# Nanobody mutations at the MyfA interface

The target is MyfA, a fimbrial protein from Yersinia enterocolitica. Its site combines strands rich in aromatic and polar side chains with loops that offer backbone groups for hydrogen bonding.

Target sequence: EPTVINSKDISATKTVKEGGSFSVEFKATENEIVSGKLDADTPAFHLVMSDSGEHKGWNVRPTGASEGGQMVSADGTRVDLHTNELSWDNDHWWIDDGSERVEATFFLAAGDEVKAGEYQFTGRVEEYVE

Starting nanobody (VHH) sequence: ELQLVESGGGLVQAGGSLTVSCAASGFTNLNNARGWSRQAPGKERELVAAITGRRTTYYADTVKGRFTISRDNAKNTLYLQMNSLKPEDTAMYYCAAQTSGRPGDPFGTFDYWGQGTQVTVSG

Computed backbone of the complex, before any changes:
């Protein structure tokens, strides 16, 4: 017989949108990155791509200053982004995966030398059916 | 644990054919680029052929028309069919892989190699 010694009510709201199930979330990861030579693969961004509709897969295309798959600081310093979940082909990442939800973590590779600064990545997510 | 294990090397006469294979295990993404490099005694390792997950291929000029790279993702196996072999093709042949989806030309981005299989072309 458990004795309750603390309690807290919880509540949340979920919005159900009209039509269309396509969504994308892209965020910087919460870990801090300290300048210098990285001693381990170090997360930088996380991507979630979702669609309950039928599809074959996804492209993630770097755009603008990030073309080539890099995050870029205001002073023009560029650092390659890697991911284990997607593959690189020429100028974009891709995955053939018809699942409703696909996640990818983009990381800086162990051994890379990274200068201090604020880095941005810009890109386009494309859902495809063939 | 990542592994690339080459096989199929051997001694073959000039003009002959040989297929080398590379079995991979432990890789989390089967669609990353793979390739074959070779190294002859006293020479630098050189990229011979590469293939992406979407089957885009590269061949060194010295082997175009004679060598064919292919991959079977269901078996996680990479192949190099070598035809019209010449004595200058004699080398240790290494299977190469990208271990992550990293940007850049796959020809210069391989970061994991097998132990190699010897191909010796005589005559």
């Amino acid at each position: 017989e458990p004795t309750v010694i603390n309690s807290k009510d919880i509540s949340a709201t979920k919005t159900v949108k009209e039509g269309g199930s396509f969504s994308v979330e892209f965020k910087a990861t919460e870990n801090e990155i300290v300048s210098g030579k990285l001693d381990a693969d170090t997360p930088a961004f996380h991507l979630v791509m979702s669609d309950s509709g039928e599809h074959k897969g996804w492209n993630v295309r770097p755009t603008g200053a990030s073309e080539g798959g890099q995050m870029v600081s205001a002073d023009g310093t560029r650092v390659d982004l890697h991911t284990n979940e997607l593959s690189w082909d020429n100028d974009h990442w891709w995955i053939d995966d018809g699942s409703e939800r696909v996640e990818a973590t983009f990381f800086l590779a162990a051994g890379d030398e990274v200068k201090a600064g604020e880095y941005q990545f810009t890109g386009r997510v494309e859902e495809y059916v063939e | 644990e990542l592994q690339l294990v080459e096989s199929g090397g051997g001694l073959v006469q000039a003009g002959g054919s040989l297929t080398v294979s590379c079995a991979a295990s432990g890789f989390t993404n089967l669609n990353n680029a793979r390739g074959w490099s070779r190294q002859a005694p006293g020479k630098e390792r050189e990229l011979v052929a590469a293939i992406t997950g979407r089957r885009t291929t590269y061949y060194a000029d010295t082997v175009k028309g004679r060598f064919t790279i292919s991959r079977d993702n269901a078996k996680n196996t990479l192949y190099l069919q070598m035809n019209s072999l010449k004595p200058e093709d004699t080398a240790m042949y290494y299977c190469a892989a990208q271990t992550s989806g990293r940007p850049g030309d796959p020809f210069g981005t391989f970061d994991y190699w097998g132990q190699g299989t010897q191909v010796t072309v005589s005559g």

The structures and binding effects described here, however plausible, are computed rather than measured. Residues are numbered sequentially along each chain, not by an antibody scheme.

In the starting binder, Asn29, Asn31 and Asn32 of CDR1 hydrogen-bond to target Ser87, while Arg54 of CDR2 bonds to target Asn59, His92 and Tyr128. In CDR3, Ser100 and Arg102 meet target His82, and the Gly101 backbone bonds to target Thr83 and Trp93. Each mutant is built on the running best and compared with it.

## p.Pro103Arg

With p.Pro103Arg in CDR3, predicted binding is far weaker, so the starting design remains the running best. The binder's proline nestles among target Gly68, Gly69, Asp80, Trp88 and Trp93. The arginine mutant cannot be placed reliably, leaving its contacts unknown. A long, charged side chain probably fits poorly in a space that accommodates a compact ring.

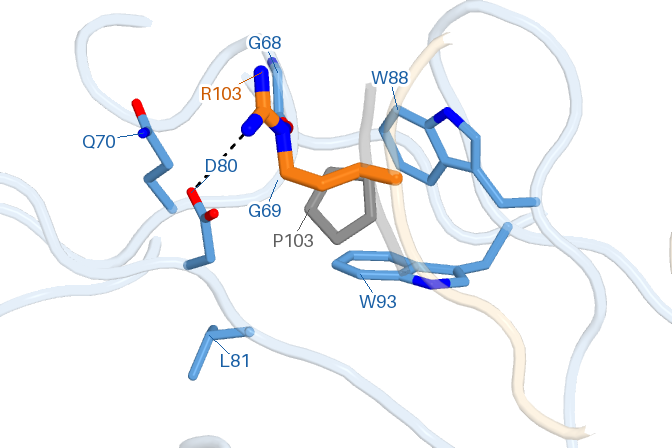
Binder p.Pro103Arg, with the old side chain gray, the new one orange, and target residues including Gly68, Gly69, Asp80, Trp88 and Trp93 blue. The close-ups each come from a single predicted structure, whose polar contacts are dashed; the text counts only contacts that most of the models share.

## p.Thr28Lys

The CDR1 mutation p.Thr28Lys comes out ahead in the prediction and becomes the running best. The binder's threonine only grazes target Asn84, and the lysine finds no consistent partner in this mutant. Lysine generally suits an exposed position at the edge of an interface, but the contacts do not explain the gain.

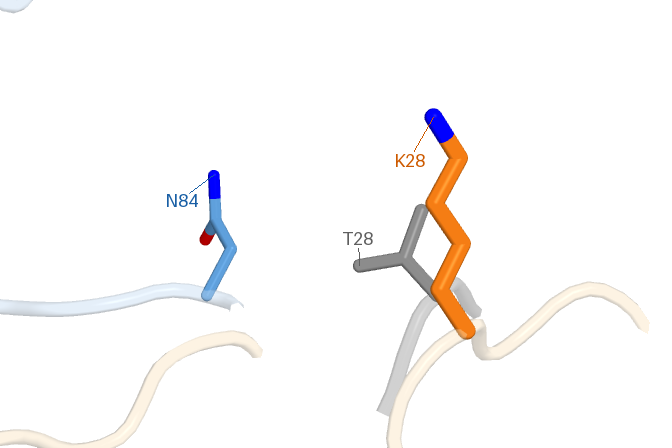
Binder p.Thr28Lys beside target Asn84.

## p.Ser100Thr

Predicted affinity is lower with p.Ser100Thr in CDR3, and the running best keeps serine. Either side chain hydrogen-bonds to target His82. Elsewhere, binder Thr52 loses its hold on target Asp89 and binder Pro103 parts from target Trp93, while binder Asn29 gains a bond to the target Glu85 backbone. The added methyl group may shift how this nanobody sits.

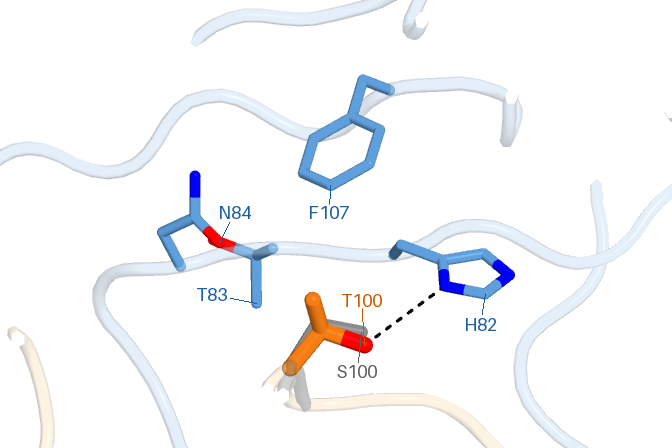
Binder p.Ser100Thr with target His82, Thr83, Asn84 and Phe107.

## p.Asn29Gln

The modelled interaction gets weaker with p.Asn29Gln in CDR1, which is set aside. The binder's asparagine hydrogen-bonds to target Ser87 and the Leu86 backbone; glutamine bonds to the Glu85 backbone instead. Binder Arg54 also loses contact with target Asp89. The amide chemistry is unchanged, so the extra methylene probably carries it out of register with the target loop.

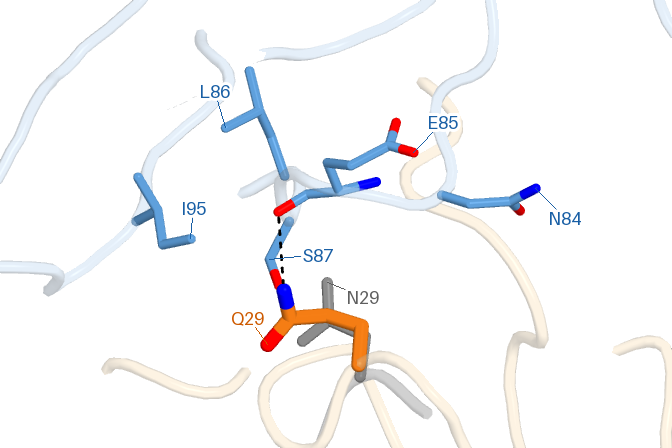
Binder p.Asn29Gln with target Asn84, Glu85, Leu86 and Ser87.

## p.Thr99Gln

The CDR3 mutant p.Thr99Gln is far less likely to bind, by the model, and is not carried forward. The binder's threonine makes only glancing contact with target Asn84, and the mutant has no dependable placement. So faint a contact cannot explain the loss. Threonine's short, branched side chain may instead help shape the loop that follows.

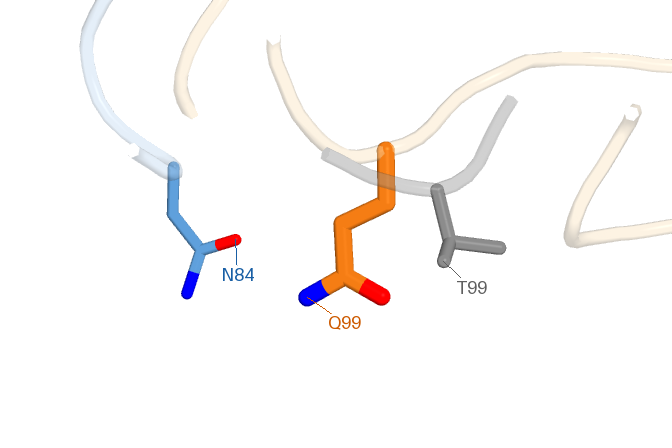
Binder p.Thr99Gln near target Asn84.

## p.Asp105Asn

Predicted binding is slightly stronger with p.Asp105Asn in CDR3, and the mutation joins the running best. Neither residue keeps a regular contact with MyfA. Removing a negative charge might ease the approach to a site that includes target Asp80, Glu85 and Asp89, though no direct interaction supports that reading.

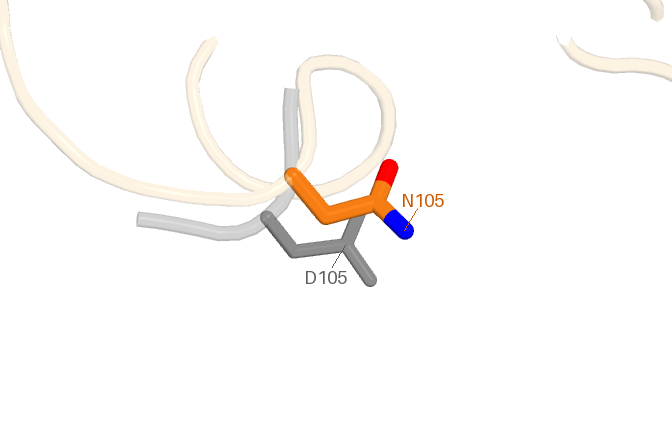
Binder p.Asp105Asn, with no target residue close enough to draw.

## p.Gly108Glu

Further along CDR3, p.Gly108Glu comes out slightly ahead in the prediction and is also kept. Neither glycine nor glutamate engages the target steadily, but the binder's Asn31 backbone recovers a hydrogen bond to target Ser87. The benefit may therefore be indirect. Since this mutation adds a negative charge, net charge alone is unlikely to explain both it and the preceding gain.

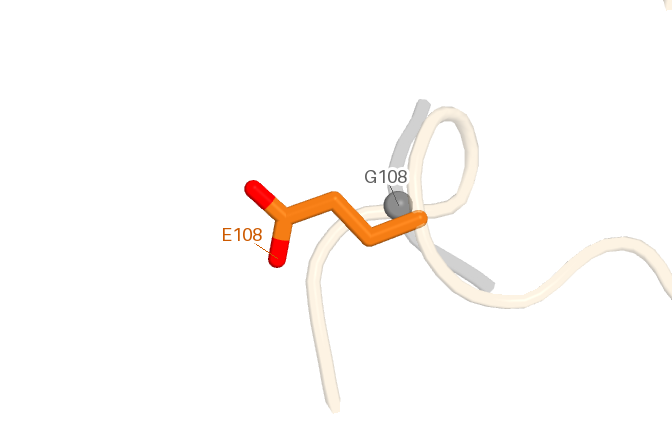
Binder p.Gly108Glu, with no target residue within drawing range.

## p.Asn31Tyr

Predicted affinity is about the same with p.Asn31Tyr in CDR1, so the running best is unchanged. Tyrosine rests against target Trp94, as asparagine does, but the backbone bond to target Ser87 disappears. So does a contact that binder Lys28 now makes with target Asn84. An aromatic ring against the tryptophan may offset these losses without adding a net benefit.

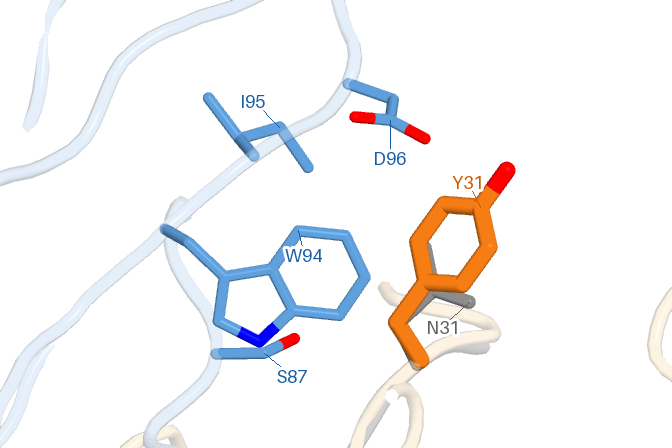
Binder p.Asn31Tyr with target Ser87, Trp94, Ile95 and Asp96.

## p.Ser100Thr

On the current background, p.Ser100Thr makes the modelled interaction stronger and gives a new running best. Threonine keeps serine's hydrogen bond to target His82 and now also presses against the rings of His82 and Phe107, plausibly through its methyl group. The same mutation falls behind before p.Asp105Asn and p.Gly108Glu are present. Either or both may position CDR3 to use the extra bulk; no mutant separates their roles.

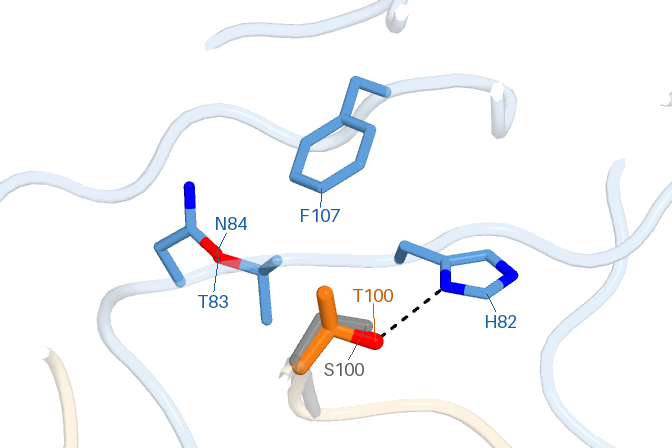
Binder p.Ser100Thr alongside target His82, Thr83, Asn84 and Phe107.

## p.Asn32Trp

The CDR1 mutation p.Asn32Trp comes out far behind in the prediction and is dropped. Asparagine's hydrogen bond to target Ser87 gives way to an indole lying across Asn84, Leu86 and Ser87. Binder Asn29 loses its bonds to target Leu86 and Ser87, contacting Glu85 and Ile95 instead. Binder Lys28 trades target Asn84 for a salt bridge with Glu85. The large ring appears to disrupt a polar network that the new contacts cannot replace.

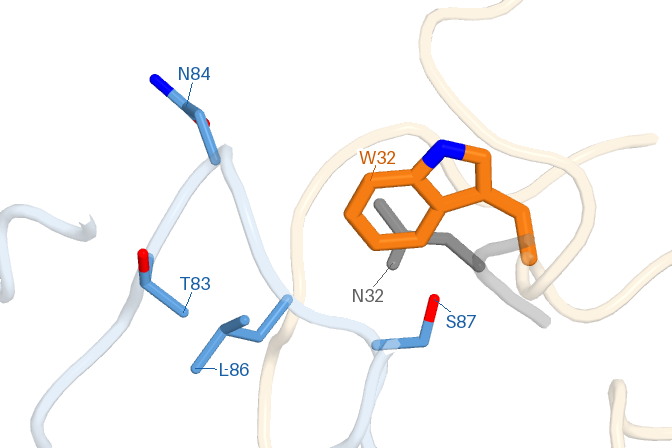
Binder p.Asn32Trp with target Thr83, Asn84, Leu86 and Ser87.

## p.Tyr58Thr

With p.Tyr58Thr in CDR2, the nanobody is about as likely to bind, by the model, and tyrosine stays. Neither side chain has a lasting contact with the target, which suggests that the aromatic ring contributes little to this interface.

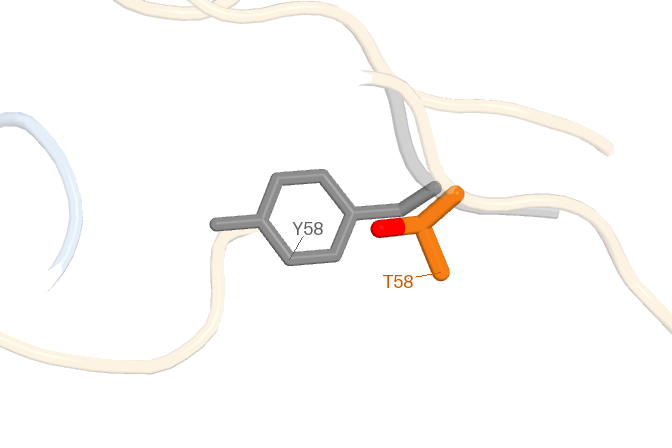
Binder p.Tyr58Thr, with no target residue near enough to show.

## p.Pro103Arg

Applied to the current running best, p.Pro103Arg again gives far lower predicted affinity and is discarded. Proline fits against target Gly68, Gly69, Asp80 and Trp88, whereas the arginine mutant settles into no trustworthy arrangement. The same result on different backgrounds points to a local requirement at this part of CDR3.

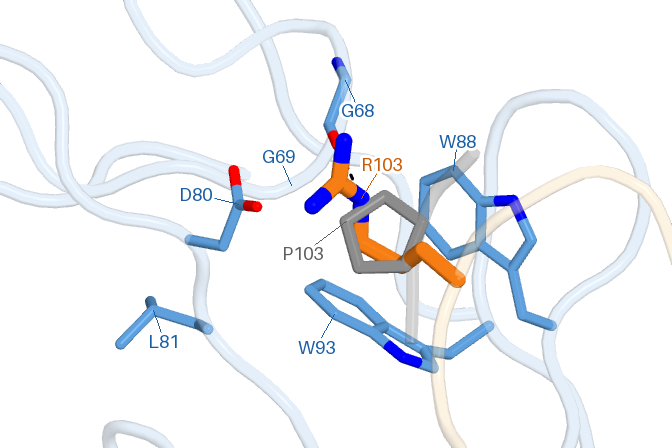
Binder p.Pro103Arg among target Gly68, Gly69, Asp80, Trp88 and Trp93.

## p.Pro103Lys

Predicted binding is far weaker with p.Pro103Lys, so proline is retained. Lysine forms a salt bridge with target Asp80, bonds to the Gly68 and Gly69 backbones, and lies against His82, Trp88 and Trp93. Its backbone bonds to target His82, while binder Thr100 loses its own bond there.

CDR1 shifts too: binder Lys28 leaves target Asn84, binder Asn29 switches from the target Leu86 backbone to that of Glu85, and binder Asn31 reaches target Asp96. Burying a charge and losing proline's rigidity probably cost more than these attractive-looking contacts return.

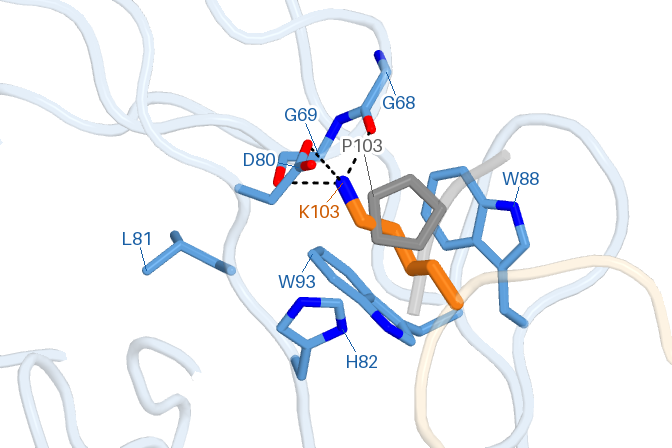
Binder p.Pro103Lys among target Gly68, Gly69, Asp80, His82, Trp88 and Trp93.

## p.Gly104Leu

The modelled interaction gets much weaker with p.Gly104Leu in CDR3, and the running best stands. Like glycine, leucine merely brushes target Trp88. However, target Asp80 loses both its salt bridge with binder Arg102 and its contact with binder Pro103, although binder Arg54 gains contact with target Asp89. Glycine may permit a backbone turn that presents its neighbours to the target.

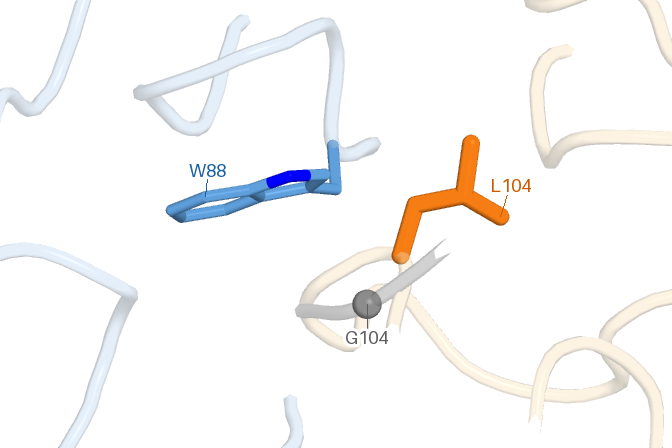
Binder p.Gly104Leu beside target Trp88.

## p.Arg55Gly

The CDR2 mutant p.Arg55Gly comes out roughly level in the prediction and is not adopted. Neither residue holds on to the target, and binder Lys28 slips away from target Asn84 at no evident cost. Although it adjoins the well-connected Arg54, this binder arginine appears dispensable.

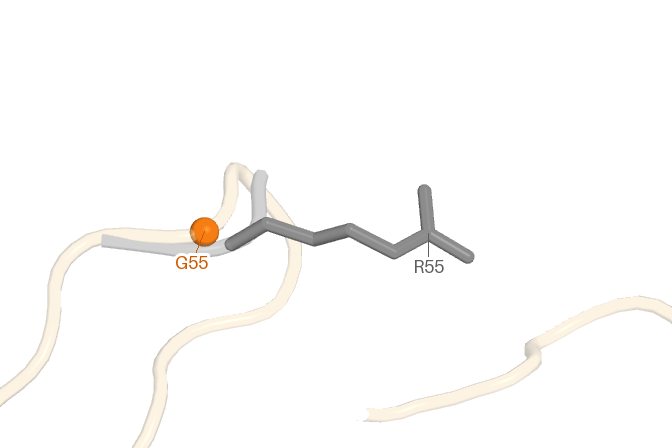
Binder p.Arg55Gly, with no target residue close enough to appear.

## p.Lys28Pro

Predicted binding hardly changes with p.Lys28Pro in CDR1, so lysine remains. Lysine leans on target Asn84 in the running best, while proline has no regular partner. That contact therefore seems to matter little, and the earlier gain at this position probably does not depend on a positive charge.

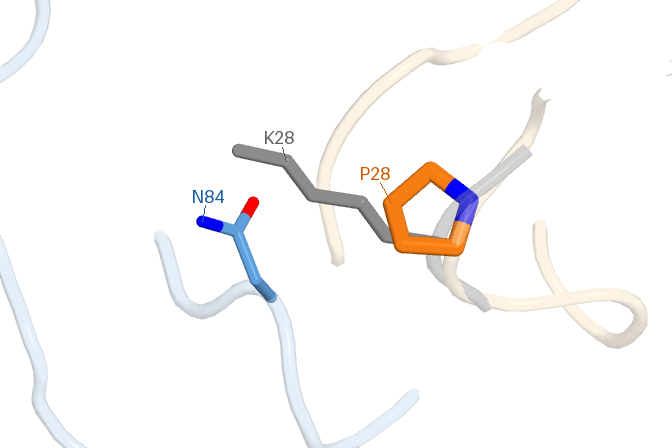
Binder p.Lys28Pro near target Asn84.

## p.Gly104Ile

By the model, the CDR3 mutant p.Gly104Ile is far less likely to bind, and glycine is kept. Isoleucine makes fuller contact with target Trp88 than glycine does. Yet, as with leucine, binder Arg102 and Pro103 disengage from target Asp80, binder Lys28 leaves target Asn84, and binder Arg54 meets target Asp89. The shared pattern suggests that bulk here distorts the loop, whatever hydrophobic contact it adds.

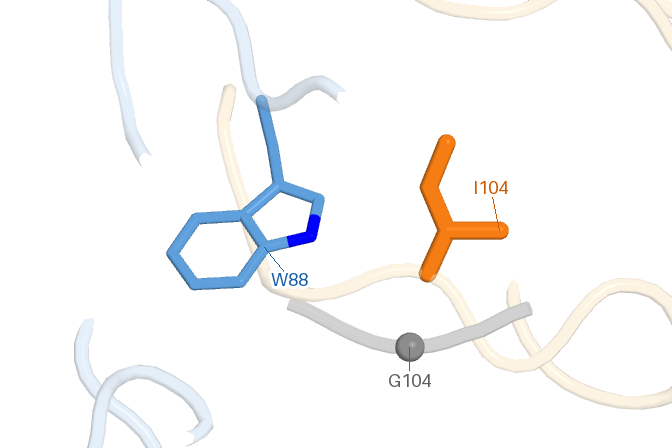
Binder p.Gly104Ile beside target Trp88.

## The final design

The overall best carries p.Thr28Lys, p.Ser100Thr, p.Asp105Asn and p.Gly108Glu. Its predicted binding is far stronger than that of the starting nanobody, and its interface is modelled with confidence.

Final sequence: ELQLVESGGGLVQAGGSLTVSCAASGFKNLNNARGWSRQAPGKERELVAAITGRRTTYYADTVKGRFTISRDNAKNTLYLQMNSLKPEDTAMYYCAAQTTGRPGNPFETFDYWGQGTQVTVSG

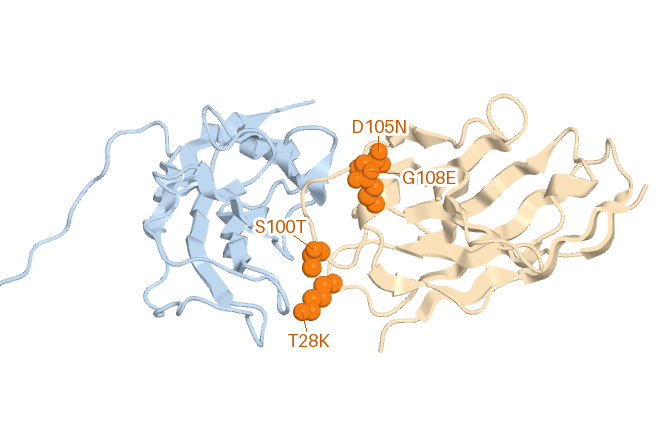
The whole final complex, with MyfA pale blue, the nanobody pale orange and the side chains that differ from the start as orange spheres.

## What MyfA wants from a binder

The predictions favor a closely fitted CDR3. Binder Pro103 supplies a compact ring against the target's glycine loop and Trp88, binder Arg102 pairs with target Asp80, and binder Gly104 appears to allow the necessary turn. Binder position 100 suits a small hydroxyl side chain facing target His82, with threonine preferred only on the background containing binder Asn105 and Glu108.

In CDR1, the predictions favor short amides at binder Asn29 and Asn32, matched to target Ser87 and the adjoining backbone. Binder Gly101, Arg54 and Thr56 supply further hydrogen bonds, the last to target Asp89. Like binder Arg102, they are never mutated here, so their importance is inferred from contacts alone.

Binder positions 28, 31, 55 and 58 tolerate the substitutions tried, and gains can arise away from direct contacts. The predictions disfavor long cationic side chains at binder position 103, bulky hydrophobic ones at 104, glutamine at 29 or 99, and tryptophan at 32. Above all, they favor preserving the existing loop fit over adding contacts that displace it.